An arginine near the end of a helix stands out in this site on EutM, a microcompartment shell protein of Escherichia coli. Both chains of the binder, an antibody Fv, reach it. All structures and binding effects here are computed, not measured.

Target sequence: MEALGMIETRGLVALIEASDAMVKAARVKLVGVKQIGGGLCTAMVRGDVAACKAATDAGAAAAQRIGELVSVHVIPRPHGDLEEVFPIGLKGDSSNL

Starting design: VH: EVQLVQSGAEVKKPGASVKVSCKASGYTFTSYSIHWVRQAPGQGLEWIGYILTISGSPTYARKFQGRVTMTADTSTSTVYMELSSLRSEDTAVYYCARVRSKGGELFGYWGQGTLVTVSS VL: DVQVTQSPSSLSASVGDRVTITCRSSQSLVSLTGRNYLSWYLHKPGKAPQLLIYEASNRASGVPDRFSGSGSGTDFTLTISSLQPEDFATYYCQQDDSLPYTFGQGTKVEIK

Backbone model:
């Protein structure tokens, strides 16, 4: 199972810039974007652990220069049920807008 | 008012380590990363890396990987940069810096600098 | 790593002169939203660097309007329209599009 990298920002523009930086920084695939309300937005990437760490670190730096970074997480070995239990767009159905 | 106040000058022998502090005030510490930049005498500016203060996760330039360690202490709003296996080429003024976040003003706030001298 | 190269390495000028410094990047610095992530700094001995220009053309807060930046993609220019005595310093460009962030080698501006 590939690692999962996640970035949460307040504001969509910061998330877009973070997402751009993430995919430029490492071999990762952007697999989901979720807007939660109150301006909170999350982007998710998949790749090997080193790539997800490099990507989310770059994305976090980009987010902080544009807006508010709320959180950064890397899950090195997400449980195989995650995509089945949490339909958050890990298979490409990320936007509900 | 945003301030970044660094620890004082250091003199070290080759092979030793140095730990420079950067105390932040005037803002929510975990909302911004802290970057480190140095300038050796007669040389240009060189980016060393940064630490995400929200998570404590550092990222280093390849040149420094293996010799630099950055940590953050949220209880004191202080970032530390430790450089080990010092060489004479590491003699420099070391700066911490923060983005201003207004429209991407990267490195709009700087510490006063810490001179690290490495000599036999 | 993305390389940025300044030209010239140094120059001499008089108060009132127009000064132009160029910066060339080894790859495009344009983000997904069209921002050009190139910054310019002024640095004097014994002082911390001062941000002058961010995103290629935006003046940082408090920077006099004689400083302007232009360019896009890989080629960028800092212009000082009328050099003042306080402007002799070393100027650096920096790409902040991708990690590791990298600085140009610097351009020393000396008063004749």
């Amino acid at each position: 199972m590939e690692a999962l990298g996640m970035i949460e920002t307040r504001g969509l523009v910061a998330l877009i810039e973070a997402s751009d930086a993430m995919v430029k920084a490492a071999r990762v695939k952007l697999v989901g974007v979720k807007q939660i309300g109150g301006g909170l937005c999350t982007a998710m990437v998949r790749g090997d652990v080193a790539a997800c760490k490099a990507a989310t670190d770059a994305g976090a730096a980009a987010a902080q220069r544009i807006g508010e970074l709320v959180s950064v997480h890397v899950i090195p070995r997400p449980h195989g049920d995650l995509e089945e239990v949490f339909p958050i767009g890990l298979k490409g159905d990320s936007s509900n807008l | 008012e945003v301030q970044l106040v660094q620890s004082g000058a250091e003199v070290k022998k080759p092979g030793a380590s140095v730990k420079v502090s950067c105390k932040a005030s005037g803002y929510t510490f975990t909302s911004y990363s802290i970057h480190w930049v140095r300038q050796a005498p007669g040389q240009g500016l060189e980016w060393i890396g940064y630490i995400l203060t929200i998570s404590g996760s550092p990222t280093y330039a390849r040149k420094f990987q293996g010799r630099v360690t950055m940590t953050a202490d949220t209880s004191t709003s202080t970032v530390y940069m430790e450089l080990s296996s010092l060489r004479s080429e590491d003699t420099a003024v070391y700066y911490c810096a923060r983005v201003r976040s207004k429209g991407g003003e990267l490195f709009g706030y700087w510490g006063q600098g810490t001179l690290v001298t490495v000599s036999s | 790593d993305v390389q940025v190269t300044q030209s010239p390495s140094s120059l001499s000028a008089s108060v009132g002169d127009r000064v132009t410094i160029t910066c060339r990047s080894s790859q495009s610095l344009v983000s997904l939203t069209g921002r050009n992530y190139l910054s310019w700094y002024l640095h004097k001995p014994g002082k911390a660097p001062q941000l002058l220009i961010y995103e290629a053309s935006n003046r940082a807060s408090g920077v006099p309007d004689r400083f302007s930046g232009s360019g896009s993609g890989t080629d960028f220019t800092l212009t000082i329209s009328s050099l003042q005595p306080e402007d002799f310093a070393t100027y650096y460009c920096q790409q902040d599009d991708s990690l590791p962030y990298t600085f140009g080698q610097g351009t020393k501006v000396e008063i004749k």

Numbering is sequential along each chain, and binder residues are marked heavy or light. The arginine, target R65, forms a salt bridge with light D96, rests against light Y37 and shares a backbone hydrogen bond with heavy G104. Heavy CDR1 meets target Q64, heavy CDR2 meets target D57, and light CDR1 gathers around target E17. Each mutant is compared with the reference, the best design so far.

What is the predicted binding consequence of heavy S31H?

Result: None. The hydrogen bond to target Q64 comes from the backbone, which may explain why either side chain serves. Heavy K102 gains a salt bridge to target E68, while heavy S57 loses its bond to target K53. The reference stands.

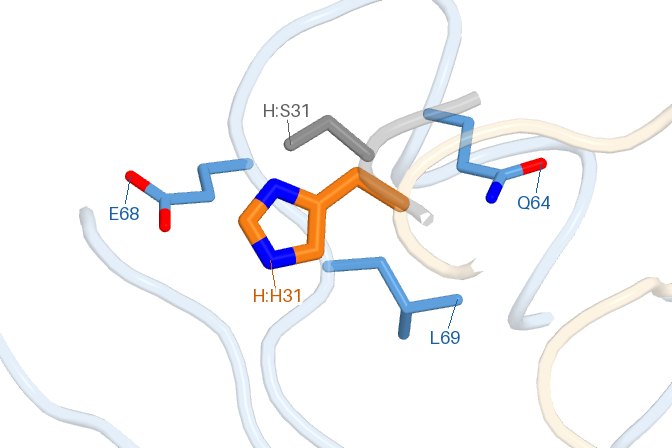
Heavy S31H near target Q64, E68 and L69, with the old side chain gray, the new one orange and target residues blue. Dashes in these pictures mark polar contacts in a single prediction; the discussion ignores those that don't recur across predictions.

True or false: relative to the reference, heavy S101T would favor binding?

Result: False; it is predicted to disfavor binding and is dropped. The serine only grazes target R65, and the mutant cannot be placed reliably. Extra bulk may disturb the loop, but the contacts do not establish this.

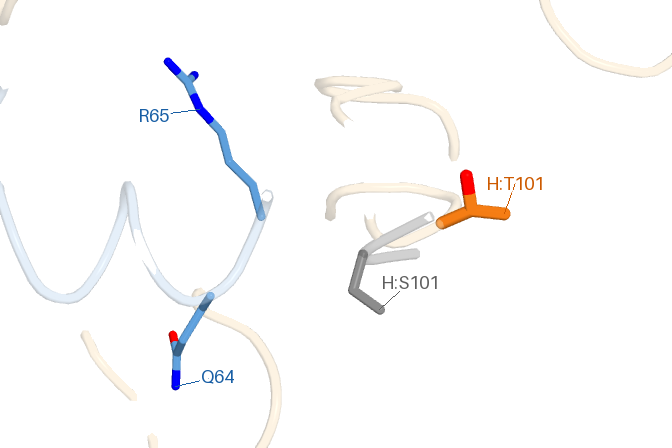
Heavy S101T beside target Q64 and R65.

Compared with the reference, does heavy S33D/V99L improve binding?

Result: No, predicted binding is on a par, and neither substitution is kept. The aspartate still hydrogen-bonds to target Q64 but lacks the serine's backbone bond. The leucine presses against target R65, which the valine only brushes, so gains and losses may cancel.

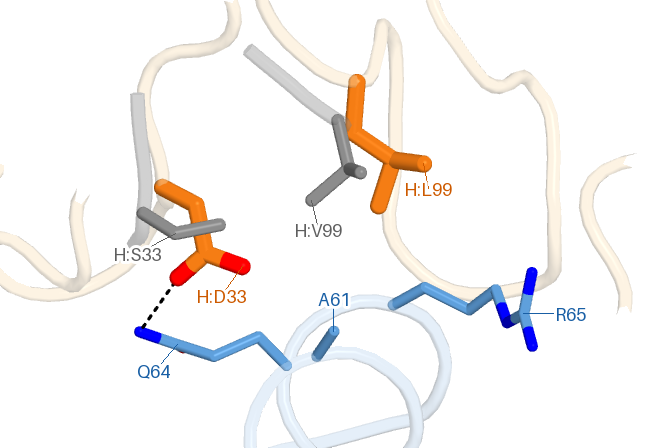
Heavy S33D/V99L with target A61, Q64 and R65.

Would heavy S33Y likely compromise the binder's hold on the target?

Result: Yes, the modelled hold weakens, and the reference stays. The serine bonds to target Q64 through both backbone and side chain. The mutant has no dependable binding geometry, possibly because tyrosine is too large here.

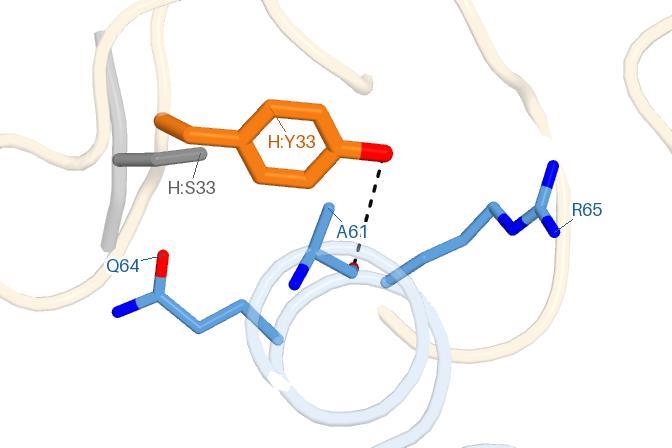
Heavy S33Y with target A61, Q64 and R65.

Does heavy V99S strengthen, weaken or preserve binding?

Result: It weakens predicted binding greatly and is discarded. The valine makes only glancing contact with target Q64 and R65, yet with serine the binder's placement becomes uncertain. A nonpolar side chain may be needed to support heavy CDR3.

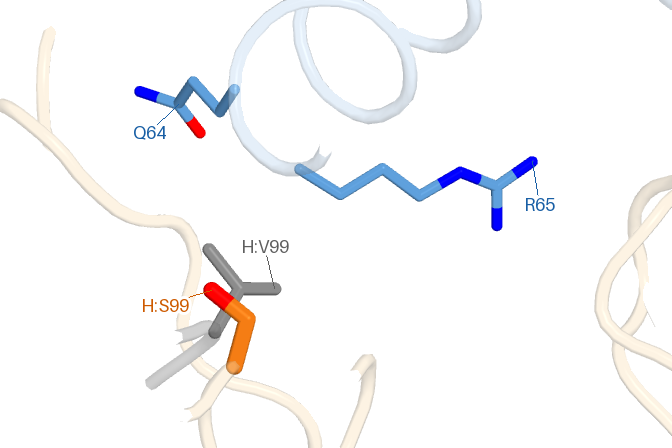
Heavy V99S beside target Q64 and R65.

What is the expected effect on binding of heavy E105K/light Y37S?

Result: Decline. The drop is large, and the pair is set aside. Heavy E105 has no lasting target contact, whereas light Y37 bonds to target E17 and lies against target R65. Serine is probably too short for that role, but no reliable complex emerges, and the charge reversal could also be responsible.

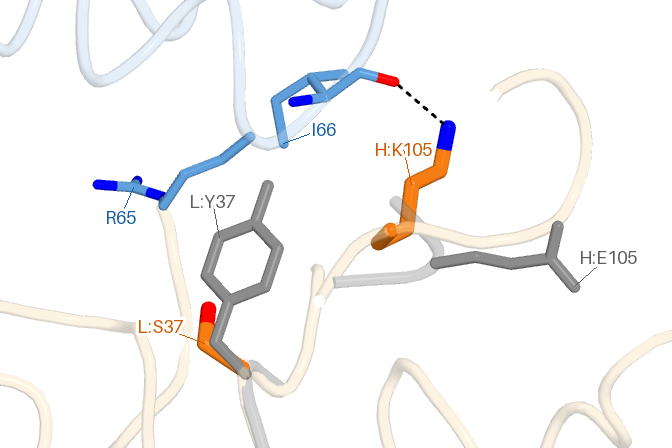
Heavy E105K/light Y37S near target R65 and I66, with the old binder laid onto the new pose.

True or false: heavy V99R would favor binding over the reference?

Result: False; computed binding is weaker, so the valine stays. The mutant's contacts are uncertain. Placing a long, charged side chain near target R65 may cause repulsion or remove the valine's nonpolar support.

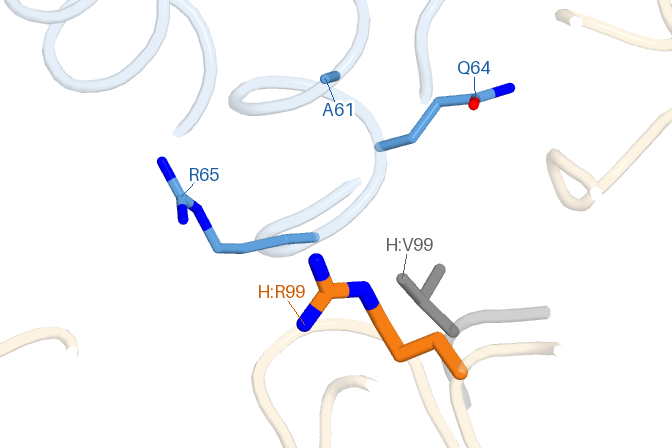
Heavy V99R with target A61, Q64 and R65.

Does heavy S33H/light Y37Q bind better than the reference?

Result: Yes, predicted binding improves slightly, and this mutant becomes the reference. The histidine keeps the serine's bonds to target Q64 and adds packing against target A61, suggesting that a compact polar ring fits. The glutamine gives up the tyrosine's bond to target E17 and only skims target D20, K24 and R65. Neither substitution can be credited alone.

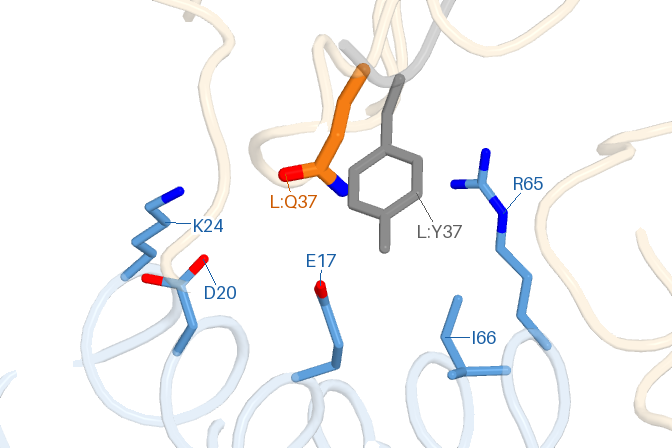
Light Y37Q with target E17, D20, K24, R65 and I66.

Would heavy L52F/K102N likely loosen the binder's hold?

Result: Yes, the predicted hold is far weaker, and the reference stands. The leucine fits against target D57, A60 and A61, while the lysine bonds to the backbone of target G67. The mutant finds no convincing position. Phenylalanine may crowd the helix, or asparagine may lack the lysine's reach.

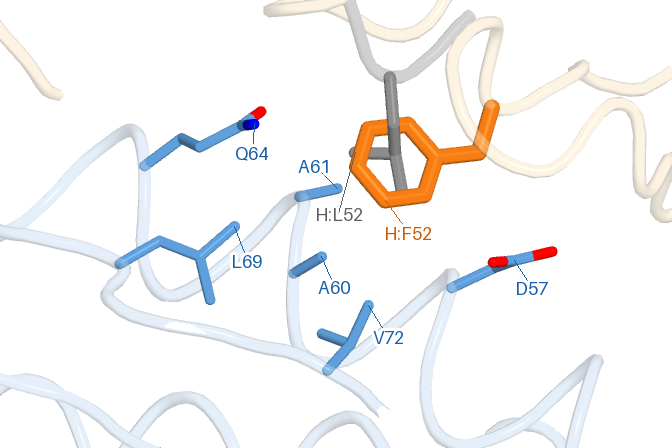
Heavy L52F among target D57, A60, A61, Q64, L69 and V72.

Is light D96Y expected to strengthen, weaken or preserve binding?

Result: It strengthens predicted binding greatly and gives the new reference. The salt bridge to target R65 disappears, but the tyrosine still packs against that arginine. Light Q37 gains a hydrogen bond to target R65, and the light V30 backbone gains one to target K24. An aromatic ring may suit arginine's flat charged group better than aspartate does here.

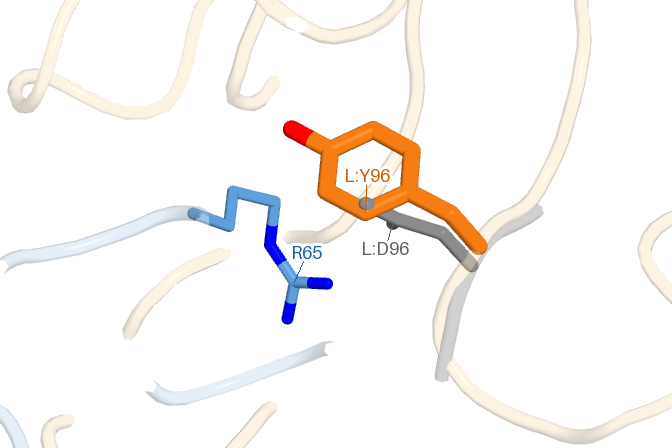
Light D96Y beside target R65.

What change in modelled binding follows light V30L/S31T?

Result: None. The leucine keeps the backbone bond to target K24, and the threonine keeps the bond to target E17 while adding packing. Light R35 loses its salt bridge to that glutamate, perhaps offsetting the gain. The reference is unchanged.

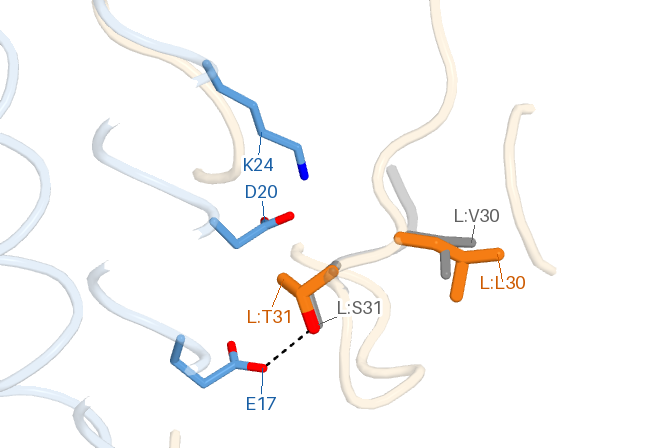
Light V30L/S31T with target E17, D20 and K24.

True or false: heavy S101Y/light Q37S would favor binding?

Result: False; predicted binding declines, and the pair is dropped. The tyrosine, like the serine it replaces, scarcely reaches target R65. Shortening light Q37 removes its hydrogen bond to that arginine and leaves no stable contact. That loss is a plausible cause, though added bulk in heavy CDR3 may contribute.

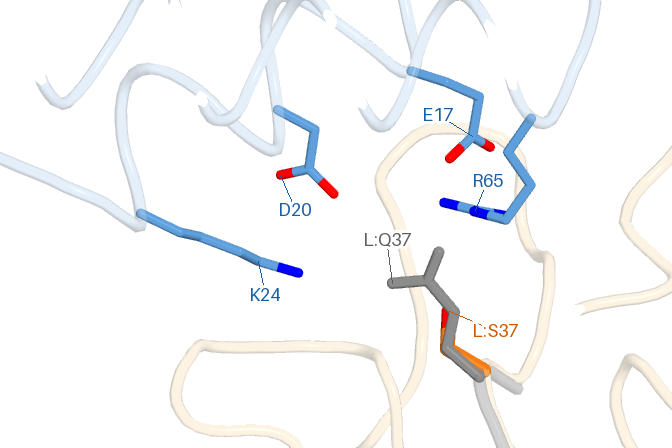
Light Q37S with target E17, D20, K24 and R65.

Compared with the reference, does heavy S57N/light D97N improve binding?

Result: No, computed binding is about level, so the reference stays. Heavy N57 keeps a bond to target D57 but loses the one to target K53. Light N97 trades a salt bridge with target K24 for a hydrogen bond and removes a negative charge near target D20, which may compensate.

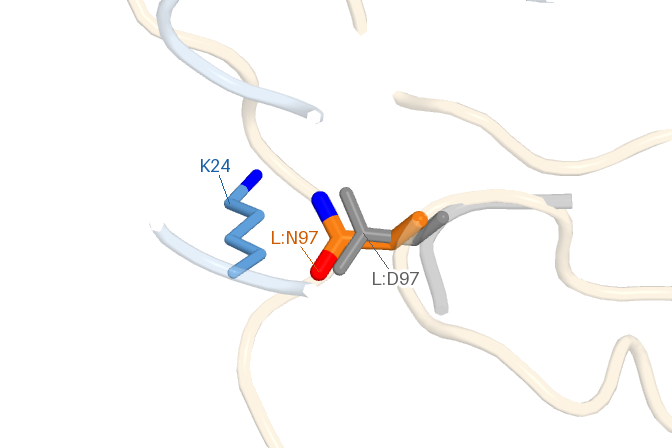
Light D97N beside target K24.

Would heavy K102R/G103R likely compromise the hold on the target?

Result: Unlikely; the predicted hold tightens slightly, and the mutant becomes the reference. Heavy R102 keeps the lysine's contact with target G67, bonds to its backbone and extends to target E68. Heavy R103, like the glycine, hardly meets target R65. The new contacts come from heavy R102, but neither substitution is tested alone.

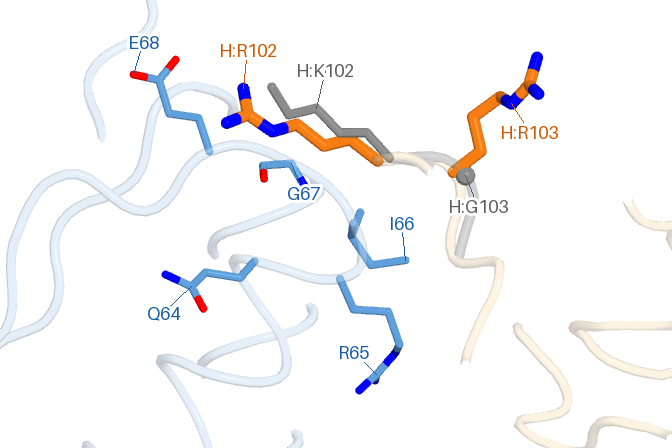
Heavy K102R/G103R along target Q64, R65, I66, G67 and E68.

The best design carries heavy S33H/K102R/G103R and light Y37Q/D96Y. It is predicted to bind far better than the start, with moderate confidence in the modelled interface.

Final design: VH: EVQLVQSGAEVKKPGASVKVSCKASGYTFTSYHIHWVRQAPGQGLEWIGYILTISGSPTYARKFQGRVTMTADTSTSTVYMELSSLRSEDTAVYYCARVRSRRGELFGYWGQGTLVTVSS VL: DVQVTQSPSSLSASVGDRVTITCRSSQSLVSLTGRNQLSWYLHKPGKAPQLLIYEASNRASGVPDRFSGSGSGTDFTLTISSLQPEDFATYYCQQYDSLPYTFGQGTKVEIK

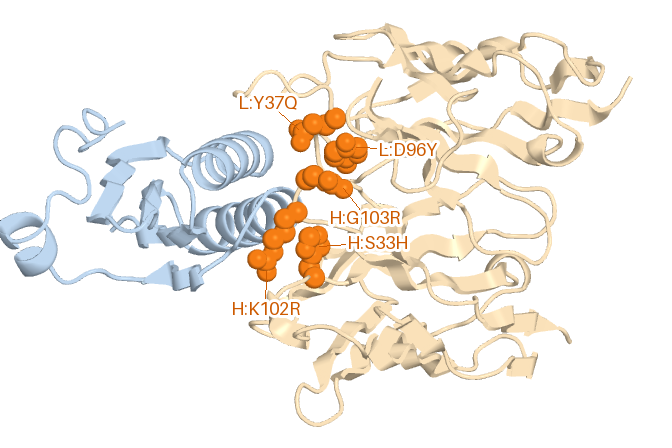
The final complex, with the target pale blue, the binder pale orange and side chains that differ from the start as orange spheres.

The predictions favor surrounding target R65 with an aromatic ring at light 96, a nonpolar side chain at heavy 99 and a hydrogen-bonding group with enough reach at light 37. Along the same helix, they favor a compact polar residue at heavy 33 for target Q64, with heavy Y50, L52 and S57 covering target K53 to A61. The best model also sets heavy R102 against target G67 and E68, light S31, T33 and R35 around target E17, and light D97 against target K24.

The predictions argue against serine or arginine at heavy 99, tyrosine at heavy 33 and threonine at heavy 101. Serine at light 37 and heavy L52F, S101Y, K102N and E105K also warrant caution, although each appears only alongside another substitution.